# Nanobody edits against a bacterial CULT domain: worked examples

The target is a CULT domain-containing protein from bacteria, and the binder is a nanobody, a single antibody domain of 114 residues.

Target sequence: MLIAPNLSLAFLRPQHKKYSNEKLQSFIDVESKEKEAGSEDFILCRQCLQIVTNKAERIEVEGSHCHTFANPHGIIYDIGCFRSAAGCGHVGSYSYEFAWFKGFSWRIAVCKLCLTHLGWLFDSQSNKSFYGLILNRIIDSA

Starting binder sequence: QVQLVESGGGLVQAEGSLRLSCLVSGDVPSRNIMGWYRQAPGKQREFVARIMVGGELQYADSVRGRFTISKDNSKKTLYLQMGSLQPEDTAVYYCRLITGDIYWGQGTQVTVSS

Here is the predicted structure of the unmutated complex.
Amino acid sequence: MLIAPNLSLAFLRPQHKKYSNEKLQSFIDVESKEKEAGSEDFILCRQCLQIVTNKAERIEVEGSHCHTFANPHGIIYDIGCFRSAAGCGHVGSYSYEFAWFKGFSWRIAVCKLCLTHLGWLFDSQSNKSFYGLILNRIIDSA
Amino acid sequence: QVQLVESGGGLVQAEGSLRLSCLVSGDVPSRNIMGWYRQAPGKQREFVARIMVGGELQYADSVRGRFTISKDNSKKTLYLQMGSLQPEDTAVYYCRLITGDIYWGQGTQVTVSS
Repeated sequence: MLIAPNLSLAFLRPQHKKYSNEKLQSFIDVESKEKEAGSEDFILCRQCLQIVTNKAERIEVEGSHCHTFANPHGIIYDIGCFRSAAGCGHVGSYSYEFAWFKGFSWRIAVCKLCLTHLGWLFDSQSNKSFYGLILNRIIDSA
Repeated sequence: QVQLVESGGGLVQAEGSLRLSCLVSGDVPSRNIMGWYRQAPGKQREFVARIMVGGELQYADSVRGRFTISKDNSKKTLYLQMGSLQPEDTAVYYCRLITGDIYWGQGTQVTVSS
């Protein structure tokens, strides 16, 4: 389900709340995967085709790349976890509210070009971070 | 409904050349990504070349310097000029379009004899 354009970004904007309760390195398992030869495997914004990240940036968090979460309004998101997403911009301040990943604050992540809500940047006090990207709002260009 | 139809394949001697065409029909947004992929018997489909949004050209290392991708927007046609063909280039070649979804053509056979 997409966040509708008429849904205010303030609705997703975090209230700043800072706690230091932390299990950083047990949360993020990073596996090296060999890429298939001969191509760049881009991950694109579905709306405008901006390159957001690539398959080499996929990571597992808490033992899985894919996660299904509900926000407080009952909207279900299927997300994939990525080490980085250079094609994203960010909106608002960090929040710990609705913390899907314990020990991480989050900010709204949007496509740099078209501003579509693509997911969240999750950040910890130990300067570890990752992106949760909404899978039905990106295209895996395999 | 978007459709992609490849043509221009065939049998060619090693070191020969072929030009593949992909005709796009239907309503296609101007922002798109088009490219060529290929699949040899018993192998996985692999990337050959593509034109990114904004016109950047990308090539697989195995074809760089031998193949040239181009398109003609007025004719709604994507091209692949293949030169210095080798038996290892034998495959079915597929046109691909990304716009909001991914679309594939049915492919055209290229066979390079030694």

Residues are numbered sequentially along each chain shown, so binder numbers do not follow an antibody numbering scheme.

The site on the target is a mixed surface. Strand residues F42, L44, I139 and D140 lie beside loop residues E40, R46, C48, L49, I51, S141 and A142. Much of it is greasy, but E40 and D140 carry negative charge and R46 carries positive charge.

The starting nanobody meets this surface with all three of its variable loops (CDRs). In CDR1, the R31 side chain hydrogen-bonds to the backbone of target C48, and I33 rests against L44 and L49. In CDR2, R50 hydrogen-bonds to the backbone of E40 and touches F42, M52 covers F42 and I51, V53 meets L49, and Q58 meets F42. In CDR3, I98 nestles against L44, I139 and S141, the backbone of G100 hydrogen-bonds to R46, D101 forms a salt bridge with R46, and I102 touches I139.

Every structure and every outcome below is computed; nothing here was measured at the bench. Each variant is compared with the baseline, meaning the best design so far, and its edits are kept only if it replaces that baseline.

## R to Q at position 31, I to E at position 33

Problem: Two CDR1 residues change together. One edit swaps a charged side chain for a neutral polar one, and the other swaps a greasy side chain for an acid. What happens to predicted binding?

Solution: The variant is predicted to bind far more weakly, and the baseline stays. R31 had held the backbone of C48, and I33 had sat on L44 and L49. The model finds no dependable placement for either replacement. A likely reason is that E33 brings a negative charge to a greasy patch, though the two edits are not separated.

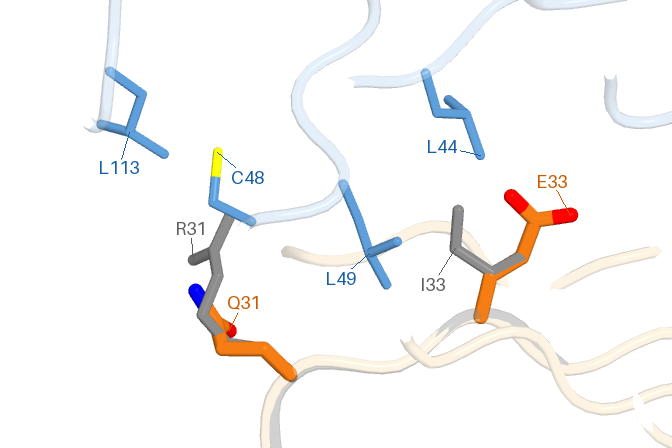
Close-up of R to Q at position 31 and I to E at position 33, laid onto the earlier design's pose, with the old side chains gray, the new ones orange and target residues L44, C48, L49 and L113 blue. Here and below, any dashes link polar atoms that lie close in one sampled model; a bond that most other predictions lack is treated as absent in the text.

## R to W at position 50, G to T at position 100

Problem: In CDR2 a long, charged side chain becomes a large aromatic one, while in CDR3 glycine gains a side chain. Can the interface absorb both?

Solution: This pair is strongly disfavored by the calculation, so neither edit is kept. The baseline's R50 reaches the backbone of E40 and touches F42, and G100 offers a backbone hydrogen bond to R46. Neither contact can be read reliably in the variant. W50 lacks the positive charge that suits a site near E40, which may contribute, but the share of each edit is unknown.

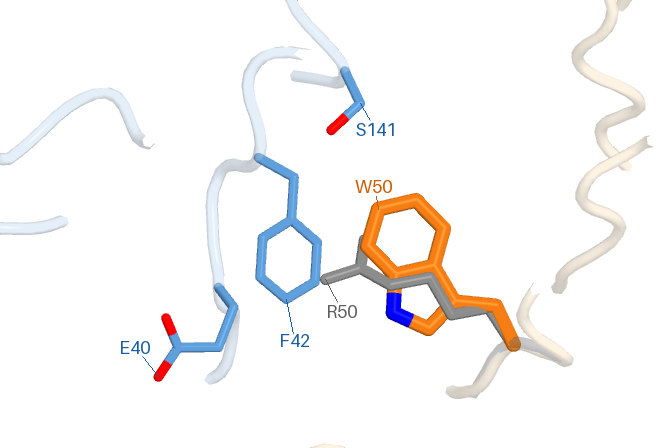
Close-up of R to W at position 50, laid onto the earlier design's pose, with target residues E40, F42 and S141.

## N to G at position 32

Problem: N32 sits in CDR1 between two contact residues but only grazes target L49 itself. Does removing its side chain matter?

Solution: The edit is predicted to impair binding, plainly though not drastically, and N32 stays. So slight a contact with L49 does not explain the loss, and G32 has no trustworthy modelled position. Glycine makes a loop more flexible, which is one possible cause.

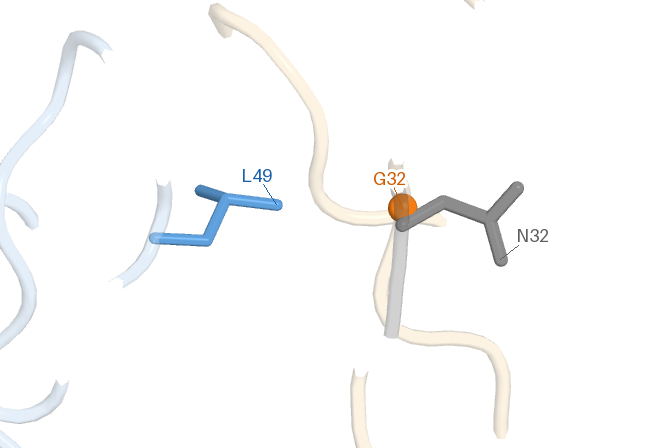
Close-up of N to G at position 32, with target residue L49.

## Q to R at position 58

Problem: Q58, at the far end of CDR2, lies against F42 with acidic E40 nearby. What does a positive charge do here?

Solution: The variant is predicted to bind better, and R58 joins the baseline. Q58 touched only F42, whereas R58 touches both F42 and E40 and forms a salt bridge with E40. R50 also gains a salt bridge with E40, and R96 gains a hydrogen bond to the backbone of A142. Opposite charges meeting at E40 probably account for much of the gain.

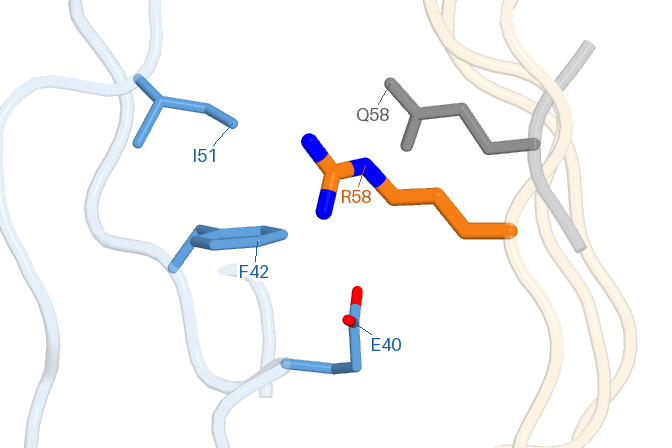
Close-up of Q to R at position 58, with target residues E40, F42 and I51.

## R to W at position 31, R to Y at position 58

Problem: Two arginines, one in CDR1 and one in CDR2, become aromatic. Can flat rings stand in for the charges?

Solution: The pair is predicted to be very harmful, and both arginines remain. R31 had bonded to the backbone of C48, and R58 had paired with E40 while covering F42. The model commits to no position for W31 or Y58. Tyrosine cannot supply the positive charge that answers E40, a plausible part of the loss, but the edits arrive together.

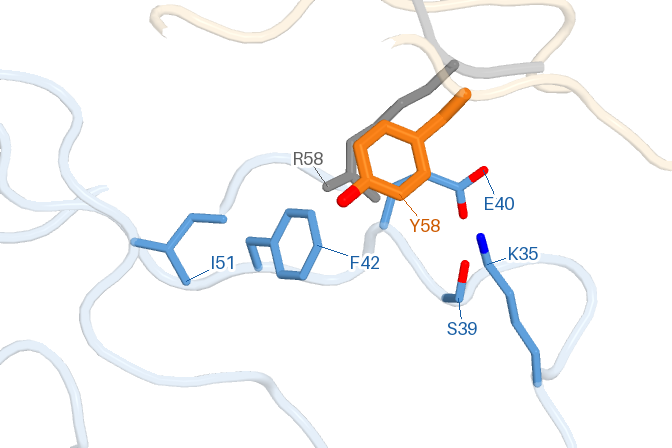
Close-up of R to Y at position 58, with target residues K35, S39, E40, F42 and I51.

## I to T at position 33, I to L at position 102

Problem: A greasy CDR1 residue becomes smaller and more polar, while a CDR3 isoleucine becomes its near twin, leucine. How much can such modest edits do?

Solution: Together they are predicted to bind far more weakly, so both isoleucines stay. I33 had rested on L49 and I102 on I139, and neither new side chain has a reliable placement. Threonine's polarity suits L49 less well than isoleucine does, which may matter here. The effect of L102 cannot be told apart.

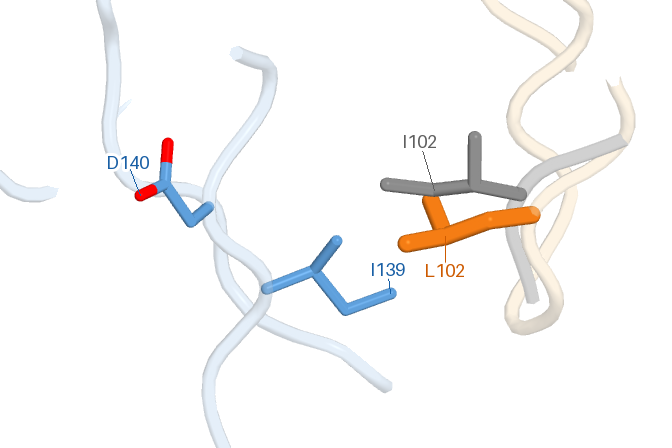
Close-up of I to L at position 102, with target residues I139 and D140.

## V to P at position 53, I to K at position 102

Problem: In CDR2 valine becomes proline, opposite L49. In CDR3 isoleucine becomes lysine, beside I139 and acidic D140. Is the added charge welcome?

Solution: The variant is favored by the calculation, and P53 and K102 both enter the baseline. P53 keeps the contact with L49. K102 still touches I139 and adds a salt bridge with D140, along with hydrogen bonds to the backbone of D140 and A142. Y37 now reaches A142 as well. There are costs: R96 loses its bond to the backbone of S141, I98 leaves L44, and D101 lets go of R46. The new charge pair at D140 is the likeliest source of the gain, though proline's share is not isolated.

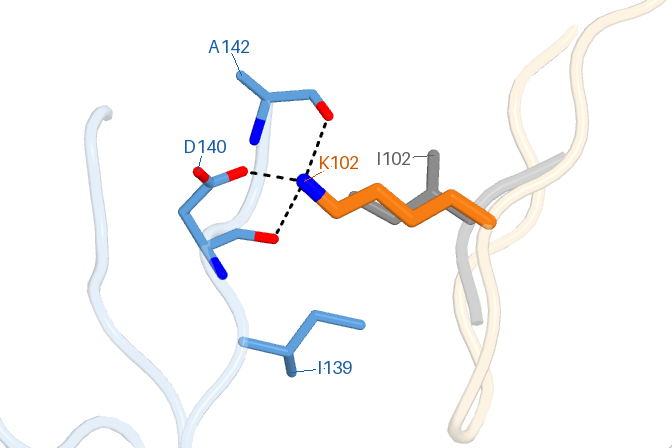
Close-up of I to K at position 102, with target residues I139, D140 and A142.

## N to L at position 32, M to G at position 52

Problem: CDR1 gains a greasy side chain at position 32, while CDR2 loses one at position 52, where methionine covers I51. Does one offset the other?

Solution: No; the pair is predicted to impair binding severely, and the baseline is unchanged. L32 merely skims L49, as N32 did, and G52 makes no lasting contact with the target. Y37 loses its contacts with S141 and A142, and F47 loses E40, while D101 regains its salt bridge with R46. The loss of methionine's greasy bulk over I51 is a reasonable suspect, but no variant tests it alone.

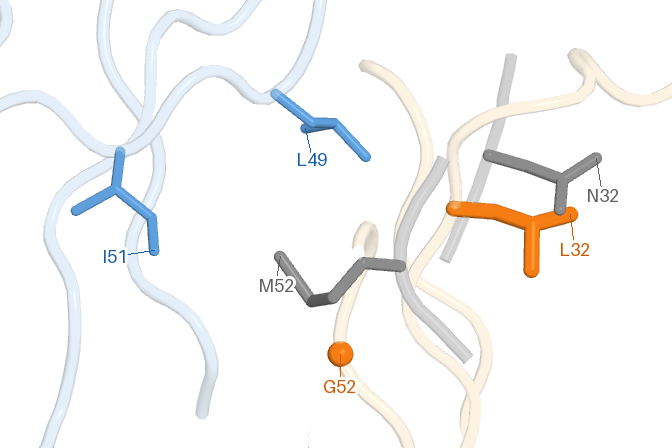
Close-up of M to G at position 52 and N to L at position 32, with target residues L49 and I51.

## R to L at position 31, P to L at position 53

Problem: Leucine replaces arginine in CDR1 and proline in CDR2, both close to L49. Does more grease help?

Solution: This variant is predicted to bind worse, and neither leucine is kept. L53 holds the contact with L49 that P53 had, but L31 only brushes L49 and gives up the hydrogen bond to the backbone of C48. K102 also loses its bond to the backbone of D140. The lost polar contacts may outweigh the small greasy one gained.

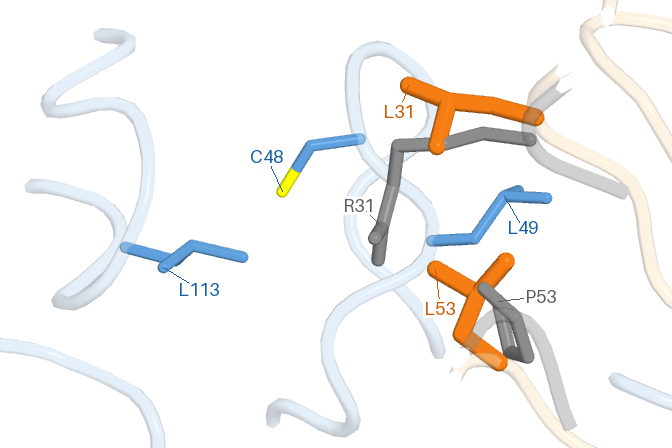
Close-up of R to L at position 31 and P to L at position 53, with target residues C48, L49 and L113.

## G to S at position 100

Problem: G100 in CDR3 meets R46 through its backbone alone. What does a small polar side chain change?

Solution: Almost nothing: the edit is predicted to be harmless, with binding about level. It brings no gain, so G100 stays. The backbone hydrogen bond to R46 is present before and after, which fits the result, since this contact does not depend on the side chain.

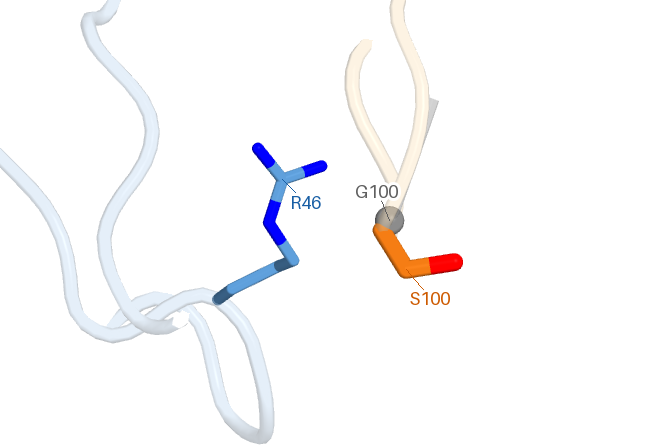
Close-up of G to S at position 100, with target residue R46.

## R to Q at position 50, G to V at position 100

Problem: CDR2 loses a charge facing E40, and CDR3 gains a greasy side chain near R46. Which way does the balance tip?

Solution: The pair is predicted to be harmful, and the baseline holds. R50 had both a salt bridge and a backbone hydrogen bond at E40; Q50 bonds to the backbone of S141 instead. V100 keeps the backbone bond to R46 and touches that residue too. D101 regains R46 and I98 reaches A142, but Y37 loses S141, and F47 and R58 no longer touch E40. Neutral glutamine cannot pair with E40's charge, a probable part of the deficit.

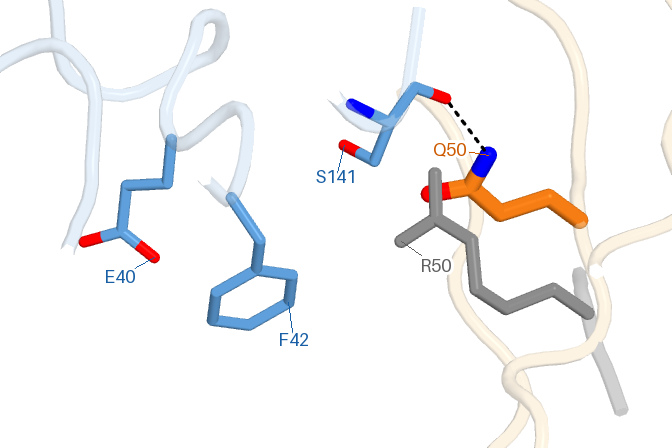
Close-up of R to Q at position 50, with target residues E40, F42 and S141.

## R to Q at position 58, R to K at position 96

Problem: Position 58 returns to its original glutamine, while in CDR3 one positive side chain replaces another. What is the combined effect?

Solution: The variant is predicted to bind more weakly, so R58 and R96 remain. Q58 only skirts G38 and F42, and the salt bridges from both R58 and R50 to E40 are gone. K96 bonds to the backbone of S141 and A142, where R96 reached only A142. The loss of charge pairing at E40 is the simplest explanation, and it agrees with the earlier gain from R58 alone.

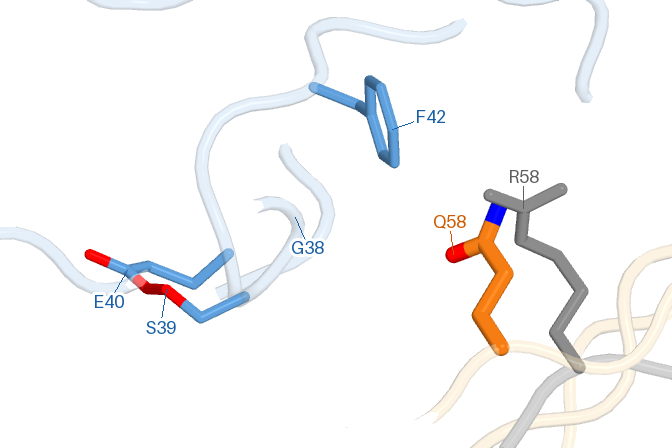
Close-up of R to Q at position 58, with target residues G38, S39, E40 and F42.

## R to K at position 31, P to Y at position 53

Problem: CDR1 keeps its positive charge on a different side chain, and CDR2 trades compact proline for bulky tyrosine. Do the contacts survive?

Solution: They largely do not, and the pair is disfavored by the calculation; the baseline stands. K31 grazes Q47, C48 and L49 without R31's hydrogen bond to C48. Y53 barely meets C48 and loses the firmer contact P53 had with L49. Tyrosine's larger size may fit poorly there, but the two effects are not separated.

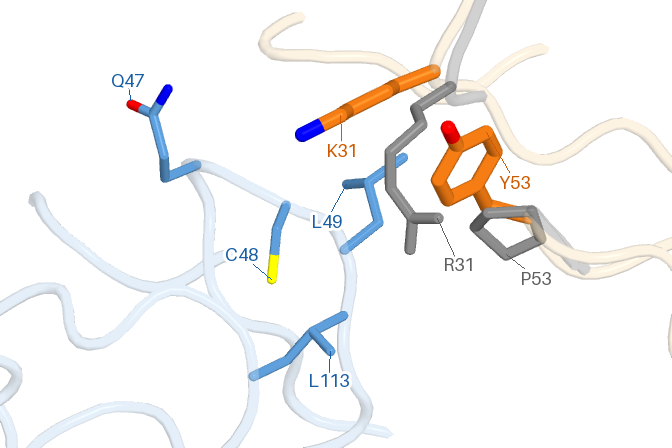
Close-up of R to K at position 31 and P to Y at position 53, with target residues Q47, C48, L49 and L113.

## R to S at position 31, I to F at position 98

Problem: CDR1 receives a very small side chain, and the middle of CDR3 a large aromatic one. Does the extra bulk find a home?

Solution: It finds contacts, yet the variant is predicted to bind far worse and is set aside. F98 touches L44, L49 and I139, where I98 touched S141, and S31 rests on C48. The whole binding pose shifts, however: Y37 loses S141 and A142, and R50 loses its bond to the backbone of E40. Phenylalanine's size may force that shift, though S31 could share in it.

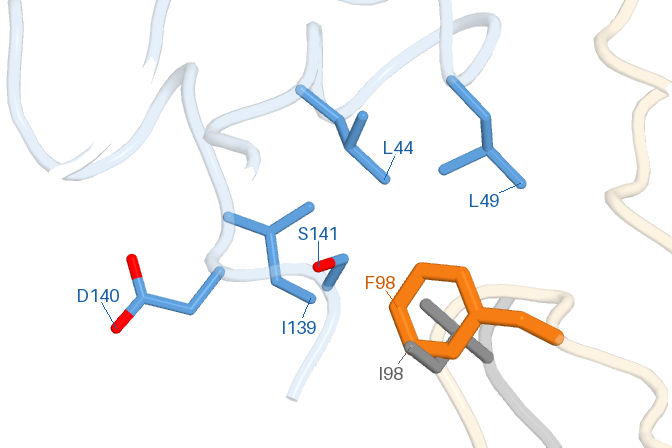
Close-up of I to F at position 98, with target residues L44, L49, I139, D140 and S141.

## R to K at position 50

Problem: Lysine keeps the positive charge of R50 opposite E40. Is charge all that this position needs?

Solution: Apparently not, because the edit alone is predicted to impair binding, and R50 stays. K50 still forms a salt bridge with E40 and adds hydrogen bonds to S141, but it loses the one to the backbone of E40. Meanwhile R58 loses its contact and salt bridge with E40, and Y37 its bond to S141. Lysine has fewer hydrogen-bonding groups than arginine, which may make it a poorer partner here.

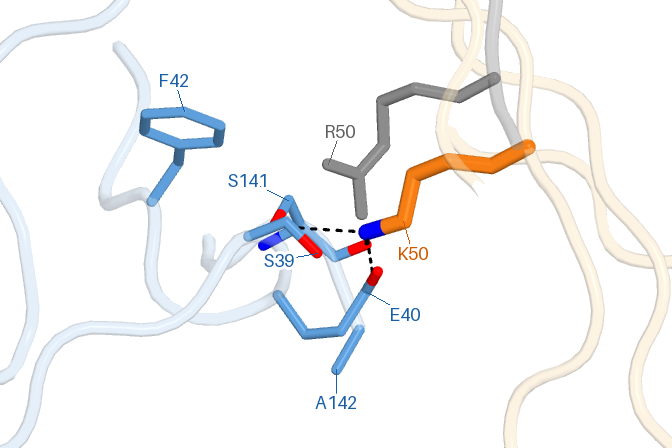
Close-up of R to K at position 50, with target residues S39, E40, F42, S141 and A142.

## R to Y at position 31, K to I at position 102

Problem: CDR1 takes an aromatic residue, and position 102 goes back to its original isoleucine. Can the interface do without K102?

Solution: The pair is predicted to be severely harmful, and the baseline keeps R31 and K102. K102 had paired with D140 and bonded to the backbone of D140 and A142. No believable position emerges for Y31 or I102. Isoleucine cannot answer D140's charge, a likely contributor, though Y31 may also weigh in.

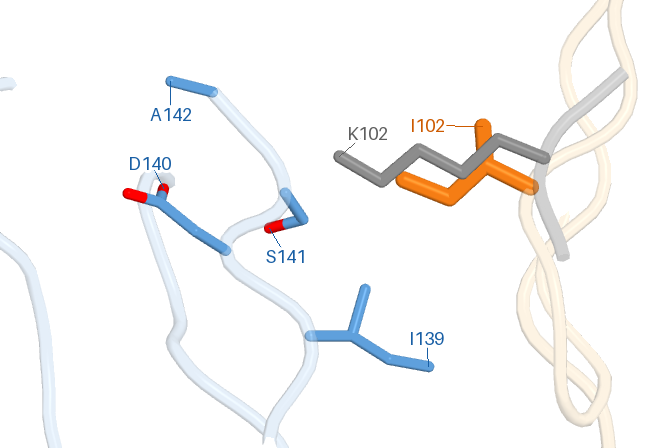
Close-up of K to I at position 102, with target residues I139, D140, S141 and A142.

## R to W at position 31, R to K at position 96

Problem: Tryptophan enters CDR1 at position 31, and lysine replaces arginine at position 96. Do these edits disturb the balance?

Solution: Hardly; predicted binding is about the same, and without a gain neither edit is kept. W31 still hydrogen-bonds to the backbone of C48 and lies against that residue. K96 bonds to the backbone of both S141 and A142. Against this, Y37 leaves A142, and K102 loses its backbone bond to D140 and its close contact there. Gains and losses may simply cancel.

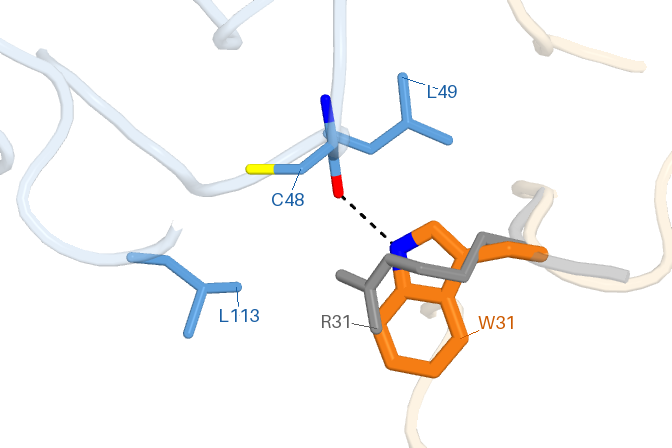
Close-up of R to W at position 31, with target residues C48, L49 and L113.

## R to I at position 31, I to M at position 98

Problem: CDR1 swaps its charge for a greasy, branched side chain, while CDR3 swaps isoleucine for longer, more flexible methionine. Do they suit the ground around L49?

Solution: The variant is predicted to improve binding, and both I31 and M98 are carried forward. I31 gives up the hydrogen bond to C48 but settles against C48 and L49. M98 spans L44, L49 and S141, where I98 met only S141. R96 also regains the backbone of S141, while K102 loses some contact with D140. Greater greasy contact around L49 is the likely reason, with credit shared between the edits.

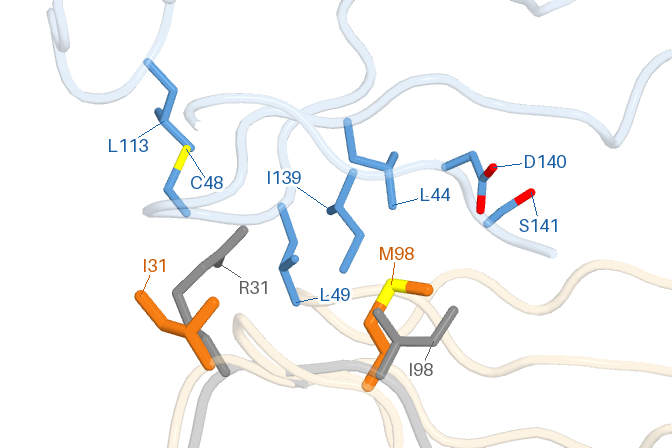
Close-up of I to M at position 98 and R to I at position 31, with target residues L44, C48, L49, L113, I139, D140 and S141.

## The final design

The last variant is the overall best, and it is predicted to bind much more tightly than the start. It carries I31, P53, R58, M98 and K102.

Final binder sequence: QVQLVESGGGLVQAEGSLRLSCLVSGDVPSINIMGWYRQAPGKQREFVARIMPGGELRYADSVRGRFTISKDNSKKTLYLQMGSLQPEDTAVYYCRLMTGDKYWGQGTQVTVSS

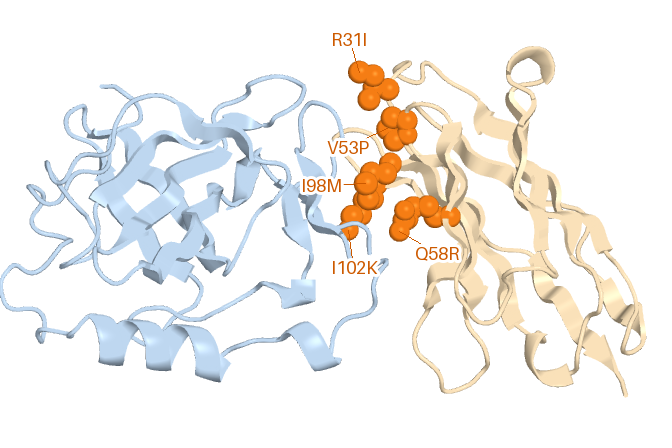
The whole final complex, with the target pale blue, the binder pale orange and the side chains that differ from the start shown as orange spheres.

## What this target wants from a binder

The predictions favor positive charge at two acidic points. At E40, arginine is preferred at both 50 and 58: R58 helps on its own, and even lysine at 50 is worse. At D140, lysine at 102 looks valuable, though it arrived with P53 and its removal was modelled only alongside Y31.

Around L44, C48 and L49, the predictions favor greasy side chains of the right shape. I33 is best left alone, since both pairs that replace it, with glutamate or threonine, fare far worse. I31 and M98 succeed together, so neither can claim the gain. Grease alone is not enough, as L31 and F98 both appear in losing pairs. P53 keeps a compact contact with L49, while leucine and tyrosine there belong to weaker pairs. M52 over I51 also seems worth keeping.

Position 100 needs its backbone bond to R46 more than any side chain: glycine and serine are about equal, while threonine and valine occur only in losing pairs. N32 is better not replaced by glycine, for reasons the contacts do not show. For position 96 the evidence is mixed, as lysine appears in one weaker pair and one neutral one.

What the predictions advise against is removing positive charge near E40 or D140, placing an acid or a more polar residue at 33, and adding bulk in CDR3 that shifts the pose.